# Minibinder variants against a putative pre-16S rRNA nuclease

The target is a putative pre-16S rRNA nuclease from Gammaproteobacteria.

Target sequence: MNNYFLLGIDYGQKKSGLAIGQSITKSCRPLKIIYNNLLDEIEATVLEWDIKIIIIGYPEYKKEGKIQKKIKLLSEEIKTRINNQIKIILHNEALTSEMAKSKFKEMRNKGLTKKKLSDYDDISASIILQSWVNENIID

Starting binder sequence: DRERRRRRYRRRIEEQKEALKQLKEQLEELQKELESGGGDSEKIEKKIKEVIEKMKVLKKQIEKLKKKL

A model of the two together, with the target as the first chain:
């Protein structure tokens, strides 16, 4: 039984969300929204938490589009710049946007966040990460 | 640089202490459920053992990080 940290990423062209999780509790939380220098911020986060696994949300469509190519490029850039051996997993996120909106509204209703509705990328990253952790980390 | 490394280790320790607190709360709820007799006692006891083992792992990791400060 091992405890390690995981990083969740909701990639976007204008902004991206980061989330962090722990394998032993399967608990995931939003970390931050990145507007600039995404690769630098990922590198800093990997070092800060000694991240073992990175989960990147990946929209699965029949035909590979522009966003999917950018996500694959990001994955290669992480391996090249940070750690060739880091485990990077592209995880399907067909319903993440609606789940993120619902979760954000719930948090605002409970007074747990003062964020604007447009600032849910880190919550979306947390949902992506939580989905993968629930399906793949065995107790 | 050593101070940045120490700050990272302290942050990891605090995160793992919070995880340990979550596990302690989970353990207390499982013990109450077992005492009430309202569920599958064998399943509850198995879960209690799992939580205790997770707490031991976290305690060891916290101590290992503290030695690196």
């Amino acid at each position: 039984m091992n405890n390690y940290f995981l990083l969740g990423i909701d990639y976007g062209q204008k902004k991206s969300g980061l989330a962090i999780g722990q394998s032993i509790t399967k608990s995931c939380r939003p970390l931050k929204i990145i507007y600039n220098n995404l690769l630098d911020e990922i590198e800093a986060t990997v070092l800060e938490w000694d991240i073992k696994i990175i989960i990147i949300g990946y929209p699965e469509y029949k035909k590979e589009g522009k966003i999917q190519k950018k996500i694959k490029l990001l994955s290669e850039e992480i391996k090249t710049r940070i750690n060739n051996q880091i485990k990077i997993i592209l995880h399907n996120e067909a319903l993440t946007s609606e789940m993120a909106k619902s979760k954000f509204k719930e948090m605002r209703n409970k007074g747990l966040t003062k964020k604007k509705l447009s600032d849910y990328d880190d919550i979306s990253a947390s949902i992506i990460l939580q989905s993968w952790v629930n399906e793949n980390i065995i107790d | 640089d050593r101070e940045r490394r120490r700050r990272r280790y302290r942050r990891r320790i605090e995160e793992q202490k919070e995880a340990l607190k979550q596990l302690k709360e989970q353990l207390e709820e499982l013990q109450k459920e077992l005492e009430s007799g309202g569920g599958d006692s064998e399943k509850i006891e198995k879960k209690i053992k799992e939580v205790i083992e997770k707490m031991k792992v976290l305690k060891k990791q916290i101590e290992k990080l503290k030695k690196k400060l």

All structures and binding changes described here are computed predictions rather than laboratory measurements.

## 1. E to F at position 15

Replacing E with F at position 15, in the binder's first helix, is predicted to strengthen binding relative to the starting design. E15 lies against target F5 and W49 and forms a salt bridge with R29. F15 gives up that bridge but keeps a backbone hydrogen bond to target Q22, and its packing extends to I20, G21, Q22 and R29. Binder E18 now pairs with R29 instead. The ring probably fills this largely nonpolar, strand-lined patch better than a carboxylate can. This mutant becomes the baseline.

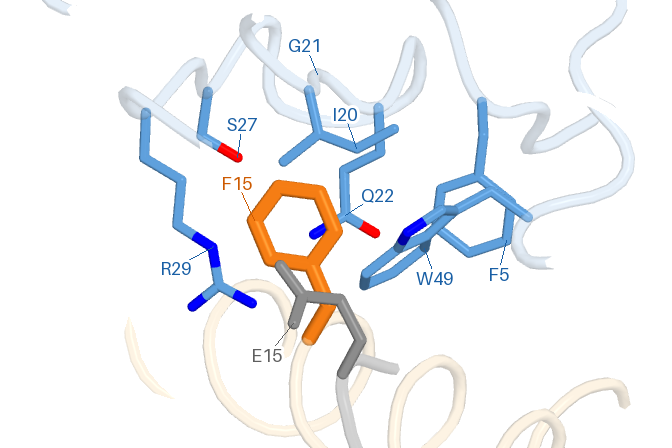
E to F at position 15 near target F5, I20, R29 and W49, with the old side chain gray, the new one orange and target residues blue. These views use one predicted model apiece and draw its polar contacts as dashes; a bond that most other predictions lack is treated as absent in the text.

## 2. E to R at position 18 and L to M at position 58

With E to R at position 18 and L to M at position 58, predicted affinity decreases sharply. The salt bridge from binder E18 to target R29 gives way to two positive charges close together. In the second helix, M58 still touches target I24 but loses the contact L58 makes with N3. Repulsion is a plausible cause, although neither replacement is tested alone, and both are discarded.

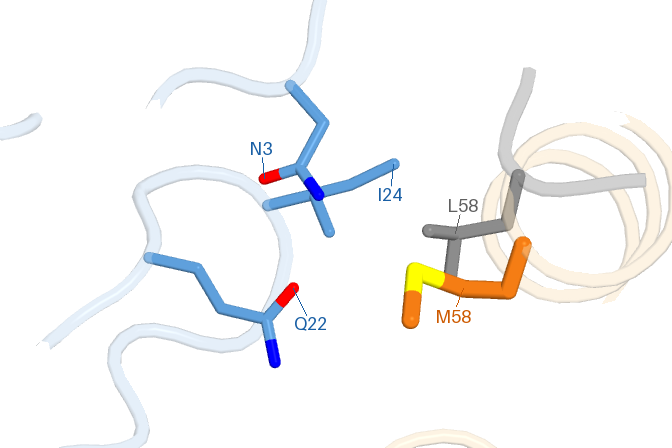
L to M at position 58, with target N3, Q22 and I24.

## 3. F to I at position 15

The mutant with F to I at position 15 is far less likely to bind, by the model. It has no reliable placement on the target, so its contacts cannot be read. A shorter, β-branched side chain may be unable to cover the patch around target F5, I20 and W49. The baseline keeps F15.

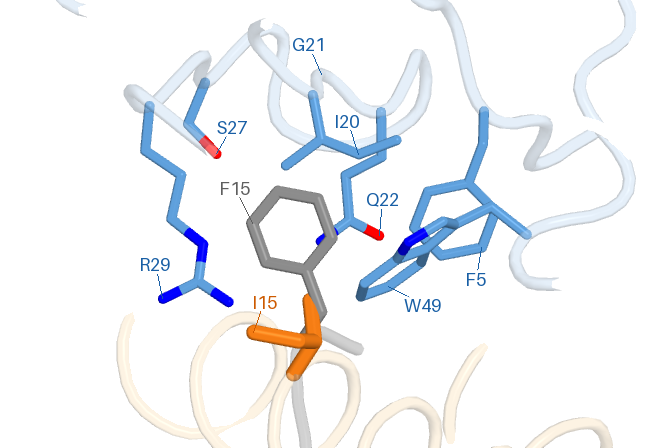
F to I at position 15, with target F5, I20, R29 and W49.

## 4. F to L at position 15

F to L at the same position underperforms in silico, though less severely than isoleucine. L15 retains most of the ring's partners but no longer reaches target G21, and binder A19 loses contact with target T25. Hydrophobicity alone seems insufficient, and the broad, flat ring probably fits best. F15 stays.

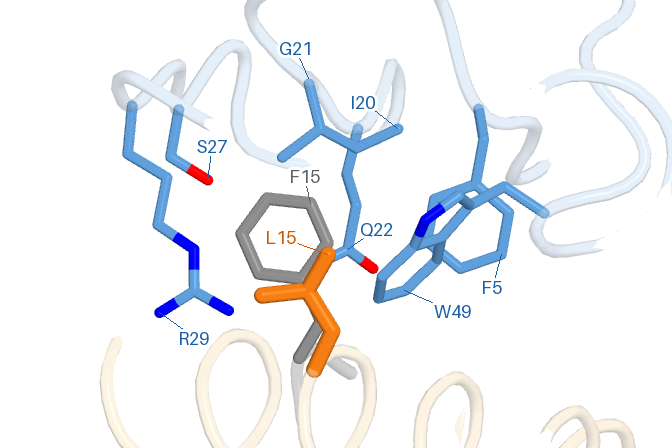
F to L at position 15, with target F5, I20, G21 and W49.

## 5. E to L at position 14 and L to W at position 23

Combining E to L at position 14 with L to W at position 23 is predicted to impair binding severely. In the baseline, binder E14 has no consistent partner, while L23 rests on the target's loop residue T25. The model cannot dock the mutant with confidence. Tryptophan may crowd the loop, but its effect cannot be separated from that of L14. Neither is kept.

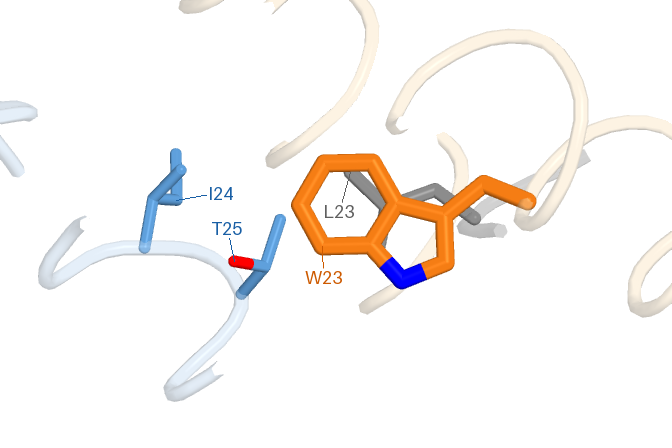
L to W at position 23, with target I24 and T25.

## 6. R to T at position 4 and R to H at position 8

The mutant carrying R to T at position 4 and R to H at position 8 outperforms the baseline in silico. Both sites lie early in the first helix. Position 4 makes no lasting target contact before or after, and H8 lies against the target's helical residue E48, as R8 does. The contacts do not explain the gain, and neither replacement can be credited individually. Both join F15 in the new baseline.

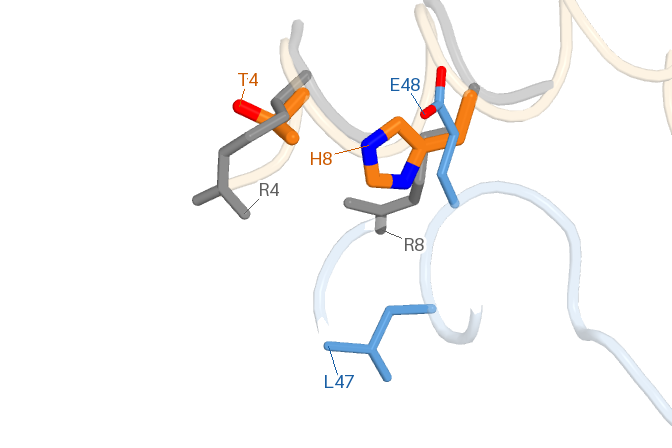
R to H at position 8 and R to T at position 4, with target L47 and E48.

## 7. K to E at position 54

K to E at position 54, in the second helix, is predicted to weaken binding greatly. Both side chains lie against target M1 and I24, but only lysine forms a salt bridge with the target's C-terminal D139. Binder R11 also loses its contacts with target E48. Reversing the charge near an aspartate probably disturbs the wider fit, and the mutant is dropped.

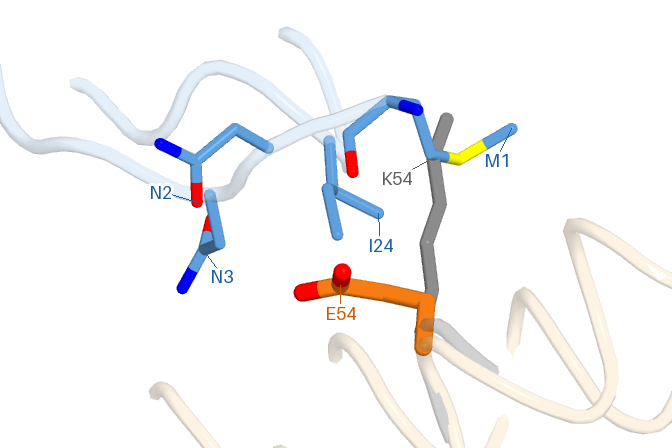
K to E at position 54, with target M1, N2, N3 and I24 and the old binder superimposed on the new pose.

## 8. H to F at position 8 and K to R at position 60

Predicted affinity is essentially unchanged by H to F at position 8 together with K to R at position 60. F8 adds target L47 to the existing E48 contact, while position 60 in the second helix remains without a regular partner. The extra packing brings no evident benefit in this combination, so the baseline stands.

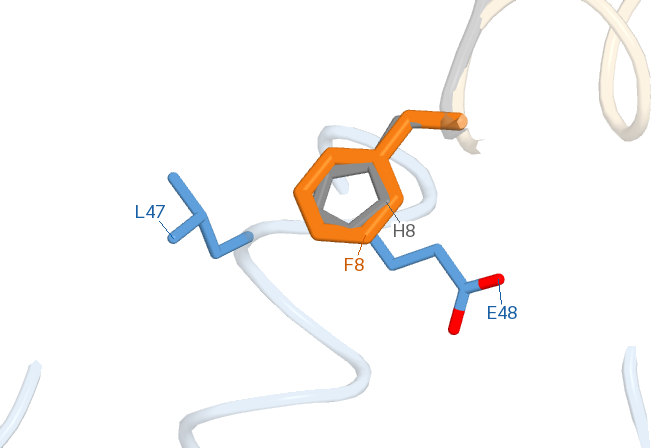
H to F at position 8, with target L47 and E48.

## 9. R to L at position 12 and K to R at position 54

R to L at position 12, paired with K to R at position 54, underperforms by a wide margin in silico. No dependable complex emerges. In the baseline, binder R12 lies along target F5 and W49 and hydrogen-bonds to the backbone of L47 and E48. Leucine cannot supply those bonds, whereas R54 at least preserves the charge that pairs with target D139. Position 12 is the likelier culprit, though this is not isolated, and both replacements are rejected.

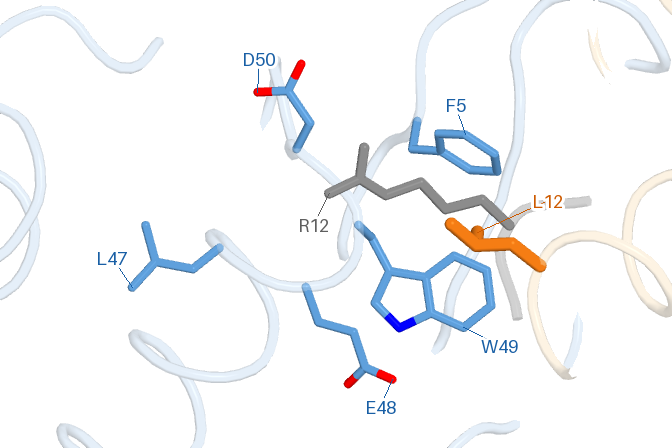
R to L at position 12, with target F5, L47, E48 and W49.

## 10. R to I at position 12 and Q to H at position 22

With R to I at position 12 and Q to H at position 22, the binder is less likely to bind, by the model. I12 preserves packing with target F5 and W49 but loses the backbone hydrogen bonds, and binder R11 packs less well. Binder Q22 only grazes target T25 and S27, and H22 has no stable contact. As in mutant 9, the result suggests that arginine's polar tip matters, though a second replacement again clouds the comparison. The baseline is retained.

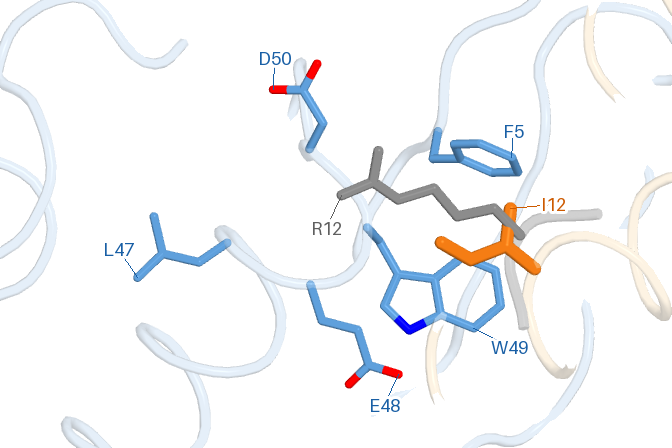
R to I at position 12, with target F5, L47, E48 and W49.

## 11. R to F at position 11 and F to E at position 15

Predicted affinity decreases when R to F at position 11 accompanies F to E at position 15. F11 still contacts target E48 and W49 but cannot form arginine's salt bridge with E48. E15 regains its bridge to target R29, while binder E18 loses its own, and the packing with target I20 and G21 disappears. Undoing the gain of mutant 1 could account for the decline, leaving the role of F11 uncertain. Neither is adopted.

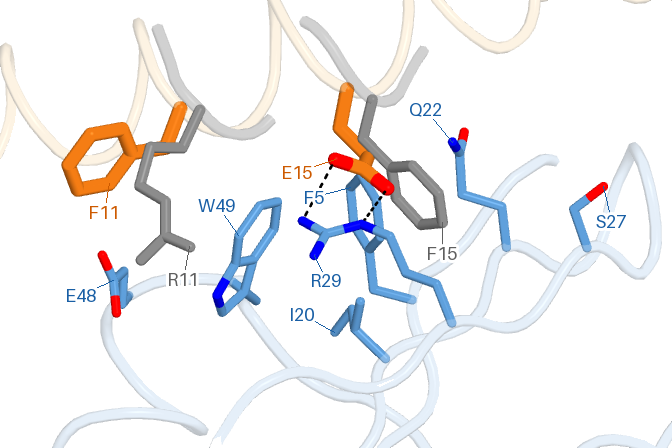
F to E at position 15 and R to F at position 11, with target F5, I20, R29, E48 and W49.

## 12. L to R at position 58

L to R at position 58 is predicted to impair binding heavily. Binder L58 sits against the target's loop residues N3 and I24, whereas the mutant finds no convincing binding position. A long, charged side chain is probably hard to accommodate against I24, so leucine remains.

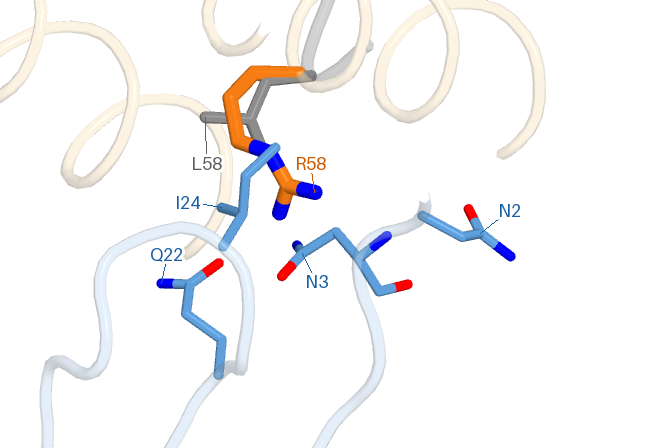
L to R at position 58, with target N2, N3, Q22 and I24 and the mutant superimposed on the baseline pose.

## 13. R to I at position 11

R to I at position 11 performs about as well as the baseline in silico. I11 maintains packing with target E48 and W49 without the salt bridge to E48. That bridge therefore appears dispensable, perhaps because nonpolar contact compensates. With no advantage to the change, R11 is kept.

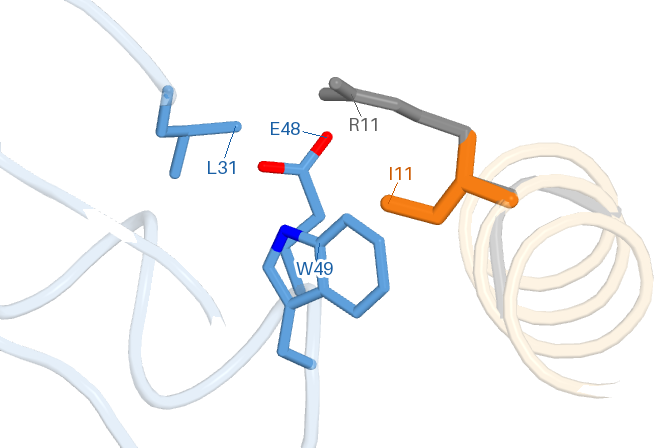
R to I at position 11, with target L31, E48 and W49.

## 14. A to K at position 19

A to K at position 19 makes the design much less likely to bind, by the model. In the baseline, this small first-helix residue sits against target T25. The mutant's placement is too uncertain to interpret, but lysine may simply be too large for the space beside the loop. A19 is retained.

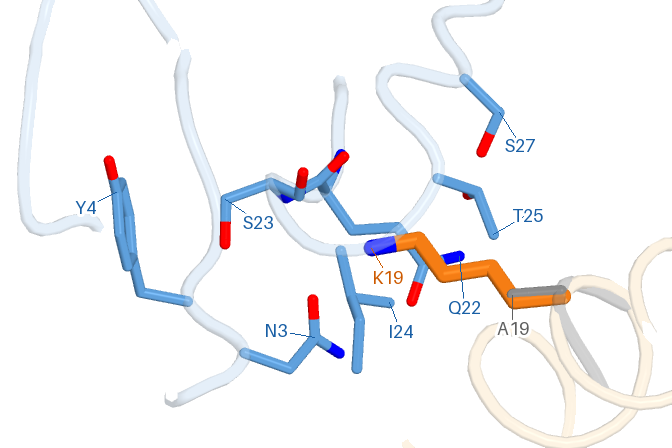
A to K at position 19, with target Q22, I24, T25 and S27 and the mutant superimposed on the baseline pose.

## 15. H to Q at position 8

Changing H to Q at position 8 is predicted to weaken binding. Q8 still touches target E48, but binder R11 loses its packing there and R12 loses its hydrogen bond to the target L47 backbone. A ring at position 8 may help seat these neighbours, although arginine also supports those contacts, so the explanation is incomplete. H8 stays.

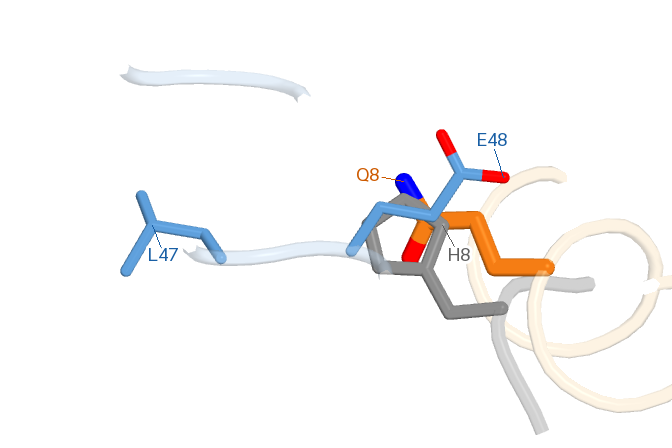
H to Q at position 8, with target L47 and E48.

## 16. A to Q at position 19 and L to E at position 23

For A to Q at position 19 combined with L to E at position 23, predicted affinity decreases steeply. Q19 keeps target T25 and adds a hydrogen bond to S27, while E23 only brushes T25. Despite new polar contacts from binder Q16, F15 loses its contact with target G21 and its backbone bond to Q22, and the bridge from binder E18 to target R29 breaks. Added bulk at position 19 may displace the helix, consistent with mutant 14, but E23 could also contribute. Both are discarded.

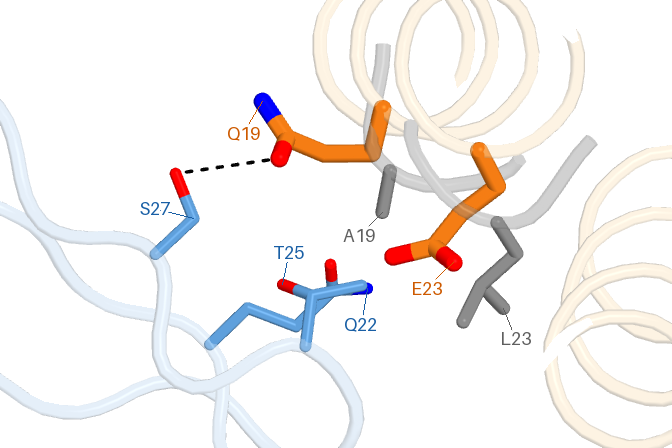
A to Q at position 19 and L to E at position 23, with target Q22, T25 and S27.

## 17. K to Q at position 54

K to Q at position 54 is predicted to impair binding. Packing with target M1 and I24 persists, but the salt bridge to D139 is lost. Neutral glutamine costs less than the glutamate of mutant 7, a pattern that suggests a preference for positive charge here. The baseline keeps K54.

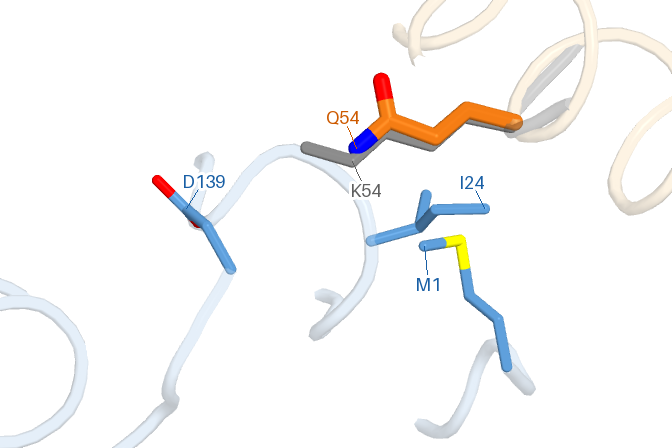
K to Q at position 54, with target M1, I24 and D139.

## 18. R to Y at position 11 and K to W at position 54

The mutant with R to Y at position 11 and K to W at position 54 strongly underperforms in silico. Y11 leaves target E48, packs against I20, R29, L31 and W49, and hydrogen-bonds to the P30 backbone. W54 spreads over target M1, N2, N3 and I24 but forfeits the D139 bridge. Meanwhile, binder R12 and F15 lose their hydrogen bonds involving target L47 and Q22, respectively. The bulky pair seems to gain contacts by shifting the binder off its established anchors. Neither replacement is tested alone or carried forward.

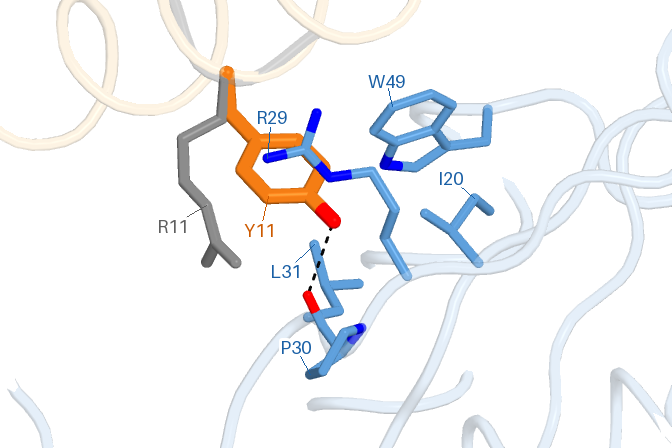
R to Y at position 11, with target I20, R29, P30, L31 and W49 and the old binder superimposed on the new pose.

## Final design and target preferences

The best design is mutant 6, which carries T4, H8 and F15. It has a confidently modelled interface and is predicted to bind far better than the starting design.

Final binder sequence: DRETRRRHYRRRIEFQKEALKQLKEQLEELQKELESGGGDSEKIEKKIKEVIEKMKVLKKQIEKLKKKL

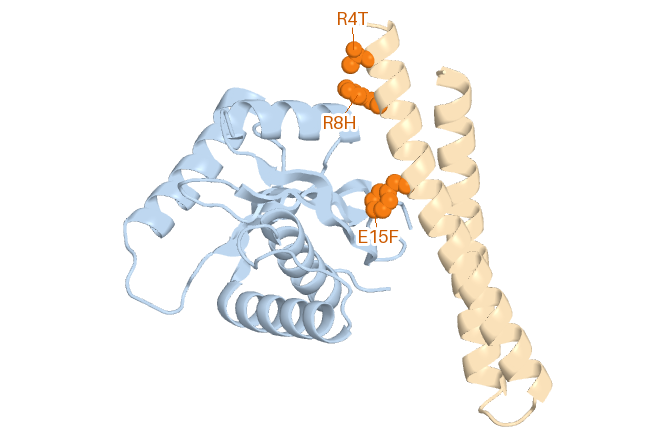
The final complex, with the target pale blue, the binder pale orange and side chains that differ from the start shown as orange spheres.

The predictions favor phenylalanine at binder position 15, covering the patch around target F5, I20 and W49, over leucine, isoleucine or glutamate. They also favor a positive charge at position 54 for target D139, leucine at 58 against target I24, and a small residue at 19 beside target T25. Evidence from paired replacements, which is less certain, supports R12 for bonding to the target backbone at L47 and E48, an acidic residue at 18 facing target R29, and leucine at 23.

Position 11 accepts isoleucine as well as arginine, and position 8 favors histidine over glutamine while appearing to tolerate phenylalanine. The predictions argue against like charges facing target R29 or D139, long charged side chains at binder positions 19 and 58, and bulky replacements that add contacts at the expense of those made by binder R12 and F15.